# Side-chain swaps in an antibody Fv directed at a bacterial DUF1232 protein

A helical glutamate, set beside a patch of tyrosine, isoleucine and valine side chains, marked the site studied on a bacterial DUF1232 domain-containing protein. The binder was an antibody Fv. All structures and binding effects described here were computational predictions, not experimental measurements.

Target sequence: MFMIFGFKRRKHPLPKFPPAIAPMFRQLCEALPEENIDEYKKEVEAALAAVREEAANNDRINLPLAEKLAERCMHLLSIYPELSEDKRALAIGAIRYFVVEEDPMSESKFAAGFDDDVKVMNHVLEELGLEDQYIELY

Starting Fv: VH: EVQLVESGGGLVQPGGSLRLSCAASGFTISSYIIHWVRQAPGKGLEWVASINLRSGNTYYADSVKGRFTISADTSKNTAYLQMNSLRAEDTAVYYCARITPLILERALDYWGQGTLVTVSS VL: DIQMTQSPSSLSASVGDRVTITCRASQSIGSYLAWYQQKPGKAPKLLIYSASLLASGVPSRFSGSRSGTDFTLTISSLQPEDFATYYCQQYARSSQWTFGQGTKVEIK

In silico complex, binder last:
């Protein structure tokens, strides 16, 4: 890929944003007040703690990937005050996708893995111009 | 400090009207959802109405639809509950409350002190 | 409508006791359930949200759990300030917020 609009060339193509999750992701995108950032950080930490607890009894859970996702959530929160309102909404969308249960009628999303979470996060990182922070799925 | 202060309660005859106020301080209500919850003497809690000030959407319990109207004046940082066609069963302490908007949806974490409405002949 | 049924309606306990209060939803609400504590003449105080998460400033002796549509509030070692009425509340739907009828915890 050649340089367009001043962005660095990608090492690898980004995974395509899954069309099936786009409607749900758009519903999660809501700019939240920046005064509550410390509470958002606690919520990310609690979500990761829940994954760690399940992973202790289930080696099918990709804990290293969940840890990378949580690290990116924390980074988005660290820059949150500097983001425009539309970029704040995208950041919250990616964080909610990691933290929130998809359906109150279903079991934990841990059983479904984190590949879709990574695709959503990488799309948001691209929109924010943070391509050097993409999560590699390999 | 986040505070919610209700006012406007009092004694009213059946069929009468009252307007309750919920004055907010420590936050700007235009970014929040404001709720009214009531409690009849010696009874449990009952949700009454909500207004989402970002979207303008309002919601009502079936027991009050058509009689109560929730609204707000963002210039005064105040929400209102207009109560018309009051009945004896509307006698209660009325609380206003809000949810802190977080990643996970939290329930009502800030409440006012309540204002008493008595509907009696 | 989603009905929330609490049990017991009241209980008597001593300081130091383990107290368990249950709440059943008439249909699935996921983890969208809260617990409140209310003392006479006071507004309710949020204890637990999302079925199991402690609100800020709530002592760790309080815990919440979920099994399907059954939810439990546990006080691991009852303290004098815990004598109060406790309410569960579902918030899974924006137009149907319902509370349980309450459980009064009294001194034995």

Binder residues carry the prefix H: (heavy chain) or L: (light chain) and are numbered sequentially along each chain. Unprefixed residues belong to the target. Each mutant was built on, and compared with, the best design up to that point, termed the working design.

In the starting model, CDR-H3 supplied most of the interface. H:Ile103 lay among Tyr40, Glu43, Ile92, Ile95, Arg96 and Val99, flanked by H:Leu102 and H:Leu104, and the loop's backbone formed hydrogen bonds with Glu43 and Arg96.

## H:p.Leu102Phe

Predicted binding by the H:p.Leu102Phe mutant trailed that of the working design. The leucine had rested against Glu39 and Tyr40, with a backbone hydrogen bond to Arg96. Phenylalanine kept these contacts and also reached Asn36 and Glu43, while H:Pro101 met Leu32 and L:Ser28 bonded to the backbone of Pro104. The added contacts did not explain the decline, and leucine was retained.

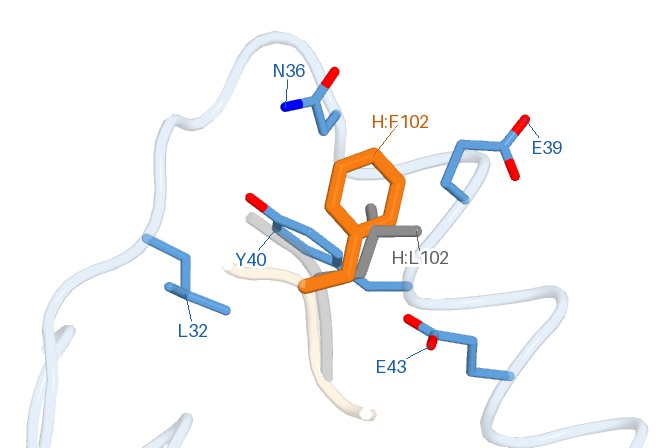
H:p.Leu102Phe near Asn36, Glu39, Tyr40 and Glu43, with the old side chain in gray, the new one in orange and target residues in blue. Throughout, dashed lines are the polar contacts of just the one model drawn; the discussion ignores those that don't recur across predictions.

## H:p.Leu102Thr and H:p.Ile103Phe

After H:p.Leu102Thr and H:p.Ile103Phe, modelled binding was on par with that of the working design. Threonine gave up Glu39 but hydrogen-bonded to Glu43, and phenylalanine occupied the hydrophobic patch, extending to Leu32. Both positions lost their backbone bonds to Arg96, whereas H:Arg106 gained a salt bridge with Glu43 and H:Tyr32 a hydrogen bond to Asn36. Gains and losses may have cancelled, and neither swap was adopted.

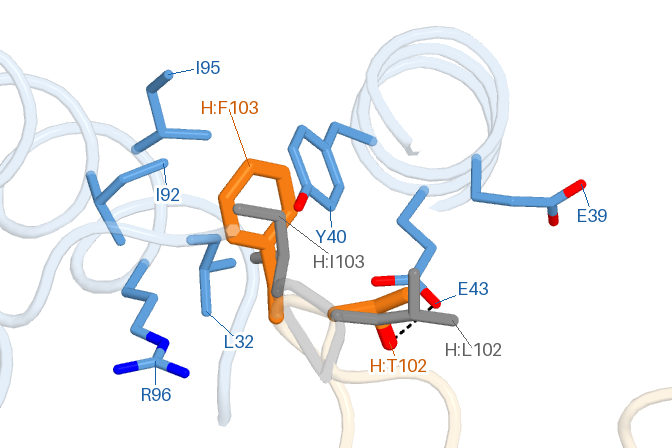
H:p.Leu102Thr and H:p.Ile103Phe with Leu32, Tyr40, Glu43, Ile92, Ile95 and Arg96.

## H:p.Pro101Val and L:p.Tyr49Ile

Grafting H:p.Pro101Val and L:p.Tyr49Ile onto the working design greatly loosened its predicted grip on the target. The CDR-H3 proline had lain against Pro33, and the framework tyrosine had grazed Glu43. The mutant could not be placed reliably, so its contacts were unknown. Proline restricts the backbone and may have held the loop in shape, but the swaps were not tested separately. Both were discarded.

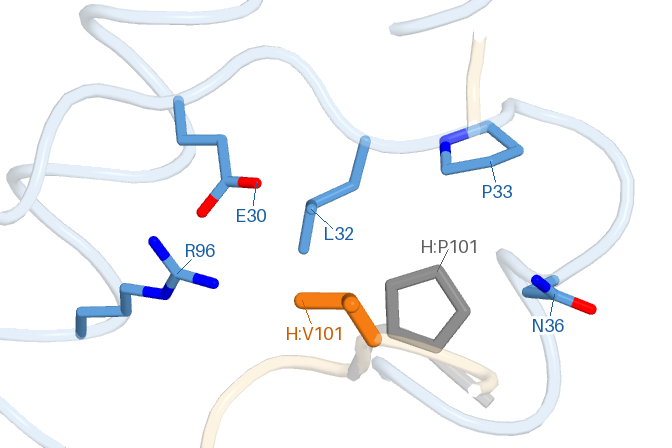
H:p.Pro101Val near Leu32, Pro33, Asn36 and Arg96.

## H:p.Ile103Leu and H:p.Glu105Ser

As a result of H:p.Ile103Leu and H:p.Glu105Ser, predicted affinity increased. Leucine preserved the isoleucine's contacts, including the backbone bonds to Glu43 and Arg96. H:Glu105 had made no lasting contact, whereas the serine's backbone bonded to Glu43, and L:Ser31 gained a backbone bond to Glu101. Removing a negative charge near an acidic surface plausibly helped, although neither swap could be credited alone. Both entered the working design.

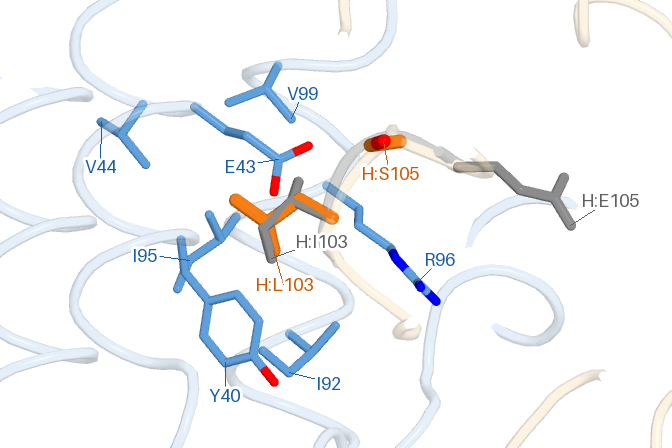
H:p.Ile103Leu and H:p.Glu105Ser with Tyr40, Glu43, Ile92, Ile95, Arg96 and Val99.

## H:p.Pro101Phe and H:p.Leu104Asn

In the mutant carrying H:p.Pro101Phe and H:p.Leu104Asn, predicted recognition of the target was poorer than in the working design. Phenylalanine lost the proline's contacts with Leu32 and Pro33 and only brushed Glu43. Asparagine kept the backbone bond to Glu43 but left Val99 and Val100. The Fv also moved, separating H:Leu102 from Glu39 and Glu43 and breaking the H:Ser105 bond to Glu43. Lost nonpolar contact on both sides of the loop tip was a likely cause, and the pair was rejected.

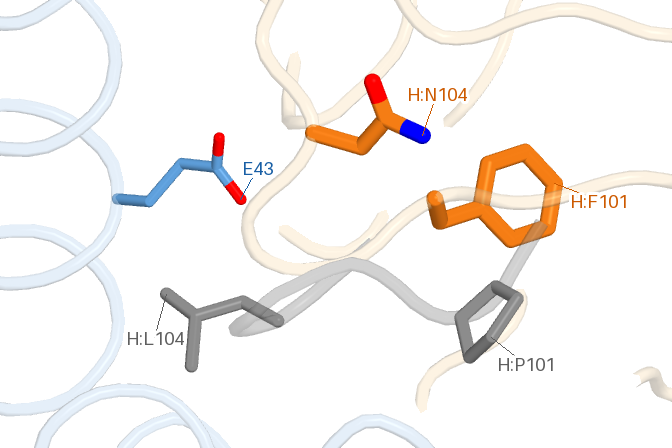
H:p.Pro101Phe and H:p.Leu104Asn near Glu43, with the old binder superposed on the new pose.

## H:p.Leu103Val and H:p.Leu104Phe

For the mutant combining H:p.Leu103Val and H:p.Leu104Phe, computed affinity declined sharply. The shorter valine still met Tyr40, Ile95 and Arg96 but no longer lay against Glu43, Ile92 or Val99. Phenylalanine exchanged Val100 for Glu43 and Arg96. Although the backbone bonds of both residues survived, the Fv was displaced, losing the H:Leu102 contact with Asn36 and an L:Ser31 bond to Glu101. An underfilled patch, a bulky neighbor or both may have been responsible. Neither swap was kept.

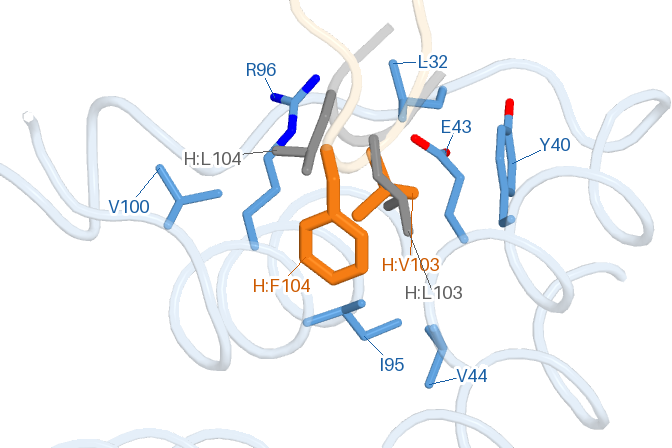
H:p.Leu103Val and H:p.Leu104Phe with Tyr40, Glu43, Ile95, Arg96 and Val100.

## H:p.Thr100Met and L:p.Tyr49Arg

With H:p.Thr100Met and L:p.Tyr49Arg, predicted binding fell short of that of the working design. Methionine found no steady partner where threonine had skimmed Asn36. Arginine replaced the tyrosine's hydrogen bond to Glu39 with salt bridges to Glu39 and Glu43. L:Leu53 also reached Glu43, but L:Ser31 lost a bond to Glu101. Charge pairing must repay the cost of shedding water, and may not have done so here, though the methionine could also have been at fault. The working design was unchanged.

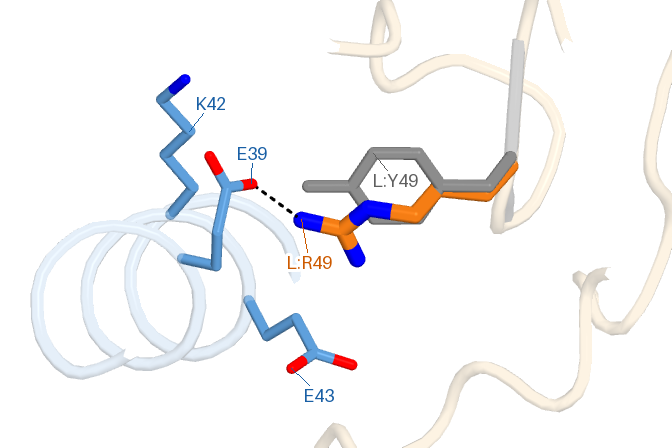
L:p.Tyr49Arg beside Glu39, Lys42 and Glu43.

## H:p.Arg54Lys and H:p.Pro101Ser

After H:p.Arg54Lys and H:p.Pro101Ser, modelled binding was far worse than that of the working design. The CDR-H2 arginine had made only glancing contact with Glu30, Ala31 and Glu85, while the proline had rested on Leu32 and Pro33. No dependable binding geometry emerged for the mutant. Because lysine preserved the charge, loss of the rigid proline seemed the likelier cause, but this remained an inference. Both swaps were dropped.

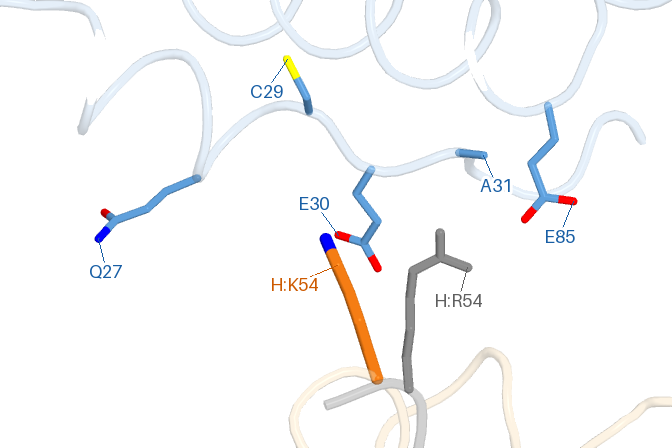
H:p.Arg54Lys near Glu30, Ala31 and Glu85, with the mutant superposed on the earlier design's pose.

## H:p.Leu104Val

Introducing H:p.Leu104Val into the working design improved its predicted grip on the target. Like leucine, valine lay against Val99 and Val100 and bonded to Glu43 through its backbone. In CDR-L2, L:Leu53 gained contact with Lys42. The smaller hydrophobic side chain may have let the Fv settle closer while still covering the target's valines. The swap was carried forward.

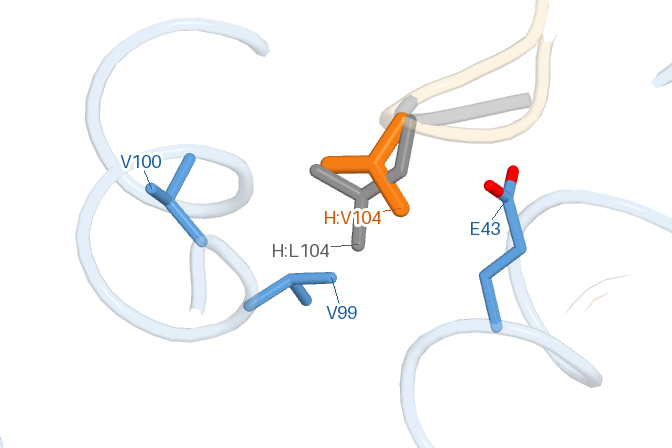
H:p.Leu104Val with Glu43, Val99 and Val100.

## H:p.Leu103Val and L:p.Leu53Val

As a result of H:p.Leu103Val and L:p.Leu53Val, predicted affinity decreased steeply. H:Val103 kept the backbone bonds and touched Val99, which the leucine no longer did in the working design, but it lost Ile92. L:Val53 retained Lys42 and lost Ala46, and the Fv changed position. Both mutants containing H:Val103 thus missed Ile92, suggesting that valine was too short, although each carried a second swap. The leucines were retained.

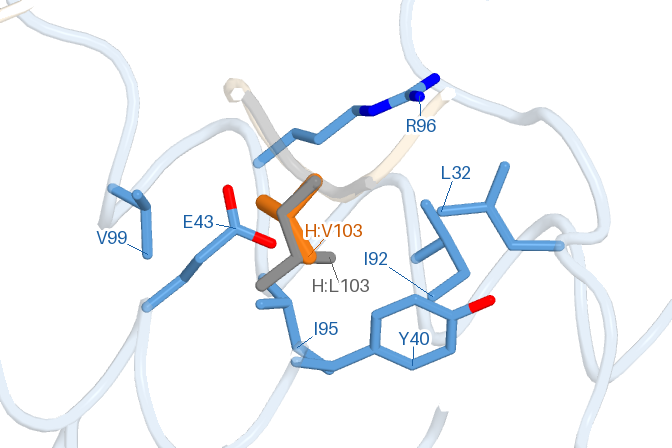
H:p.Leu103Val among Tyr40, Glu43, Ile92, Ile95, Arg96 and Val99.

## H:p.Leu103Pro

In the H:p.Leu103Pro mutant, predicted recognition was much poorer than in the working design. Leucine had filled the hydrophobic patch and formed backbone bonds to Glu43 and Arg96, whereas the mutant yielded no trustworthy complex. Proline has little reach and no amide hydrogen, so it probably compromised both roles. It was not adopted.

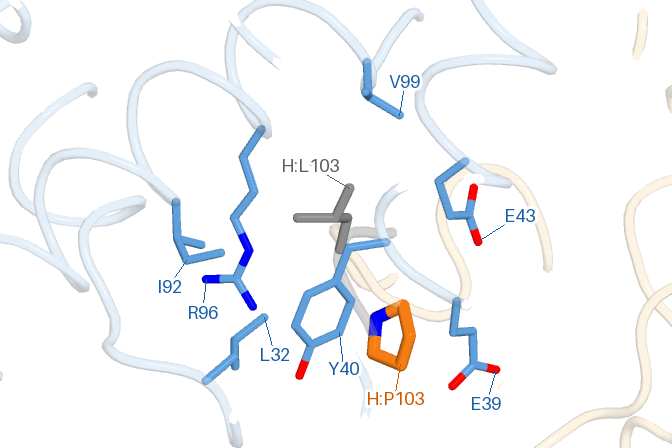
H:p.Leu103Pro near Tyr40, Glu43, Ile92, Arg96 and Val99.

## H:p.Val104Asn

For the H:p.Val104Asn mutant, computed affinity dropped markedly. Asparagine kept the valine's contacts with Glu43, Val99 and Val100, while H:Pro101 reached Leu32 and H:Leu103 reached Val99. However, H:Ser105 lost its bond to Glu43, L:Tyr32 lost its bond to the Glu101 backbone, and L:Leu53 left Lys42. A polar amide probably suited the nonpolar valines poorly, consistent with the earlier mutant containing H:Asn104. Valine stayed.

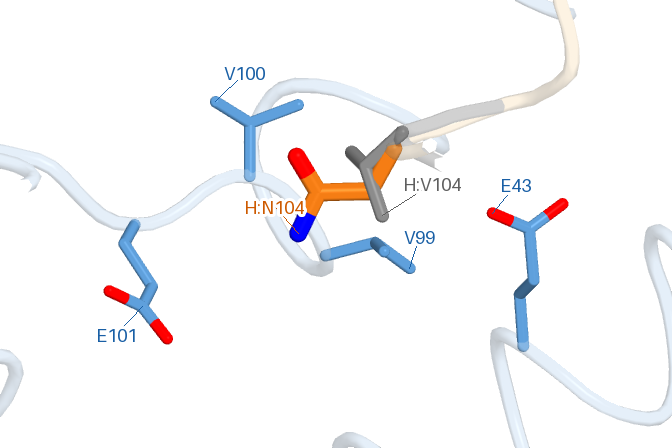
H:p.Val104Asn with Glu43, Val99, Val100 and Glu101.

## H:p.Val104Pro and L:p.Ala92Ser

With H:p.Val104Pro and L:p.Ala92Ser, predicted binding lagged far behind that of the working design. The valine had bonded to Glu43 and covered Val99 and Val100, while the CDR-L3 alanine had only skirted Pro104 of the target. The mutant's position on the target was unresolved. Proline cannot donate a backbone hydrogen bond to a carboxylate, which offered a plausible explanation, though the serine's effect was not isolated. Neither swap was retained.

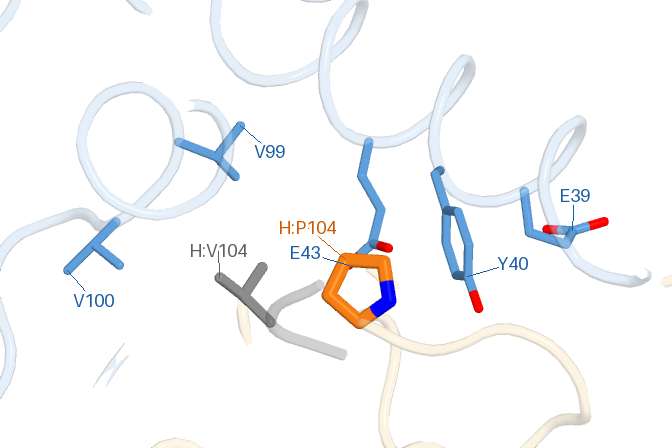
H:p.Val104Pro near Glu43, Val99 and Val100, with the mutant superposed on the earlier design's pose.

## L:p.Ser50Leu and L:p.Ala55Gln

After L:p.Ser50Leu and L:p.Ala55Gln, modelled binding was better than that of the working design. Both lay in CDR-L2. The serine had scarcely reached Glu43, whereas leucine rested against it, perhaps covering the aliphatic part of its side chain. Neither alanine nor glutamine at L:55 held a stable target contact. The contacts therefore pointed to the leucine, but an indirect contribution from glutamine was not excluded. Both swaps were kept.

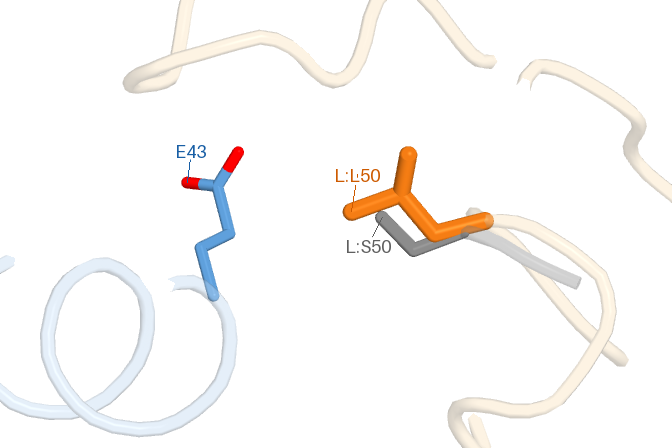
L:p.Ser50Leu beside Glu43.

## Final design and the preferences of the site

The best design combined H:p.Ile103Leu, H:p.Leu104Val, H:p.Glu105Ser, L:p.Ser50Leu and L:p.Ala55Gln. It was predicted to bind far better than the starting Fv, and its interface was modelled with confidence.

Final Fv: VH: EVQLVESGGGLVQPGGSLRLSCAASGFTISSYIIHWVRQAPGKGLEWVASINLRSGNTYYADSVKGRFTISADTSKNTAYLQMNSLRAEDTAVYYCARITPLLVSRALDYWGQGTLVTVSS VL: DIQMTQSPSSLSASVGDRVTITCRASQSIGSYLAWYQQKPGKAPKLLIYLASLLQSGVPSRFSGSRSGTDFTLTISSLQPEDFATYYCQQYARSSQWTFGQGTKVEIK

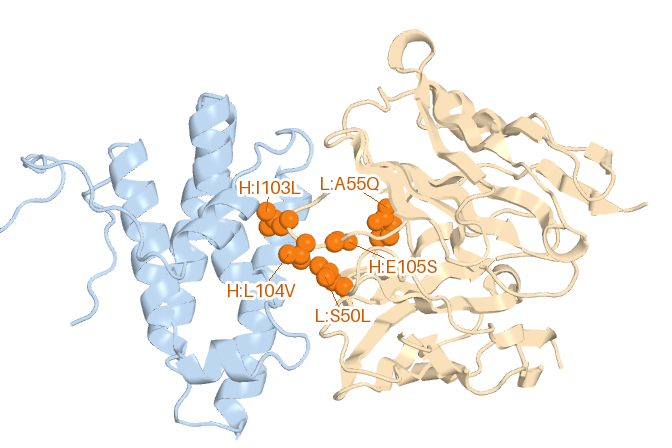
The final complex, with the target in pale blue, the binder in pale orange and side chains differing from the start as orange spheres.

In the final model, CDR-H3 carried the core of the interface, bonding through its backbone to Glu43 (H:103 to H:105) and Arg96 (H:102 and H:103). Around it, H:Arg54 formed a salt bridge with Glu30, L:Ser31 and L:Tyr32 bonded to Glu101, and L:Tyr49 bonded to Glu39. H:Arg106 remained close to the like-charged Arg96, a possible liability that no swap tested.

The predictions favored leucine over phenylalanine at H:102, a hydrophobic side chain long enough to reach Ile92 at H:103, and a compact hydrophobic one at H:104, against Val99 and Val100. On the evidence of paired swaps, they also favored proline at H:101, a small neutral residue at H:105, and leucines at L:50 and L:53, against the helix bearing Lys42, Glu43 and Ala46. They argued against proline at H:103 and asparagine at H:104 and, less directly, against valine at H:103 and proline or phenylalanine at H:104. Extra contacts or salt bridges did not in themselves bring a predicted gain. The favored designs matched nonpolar side chains to the size of each patch while preserving the backbone bonds to Glu43 and Arg96.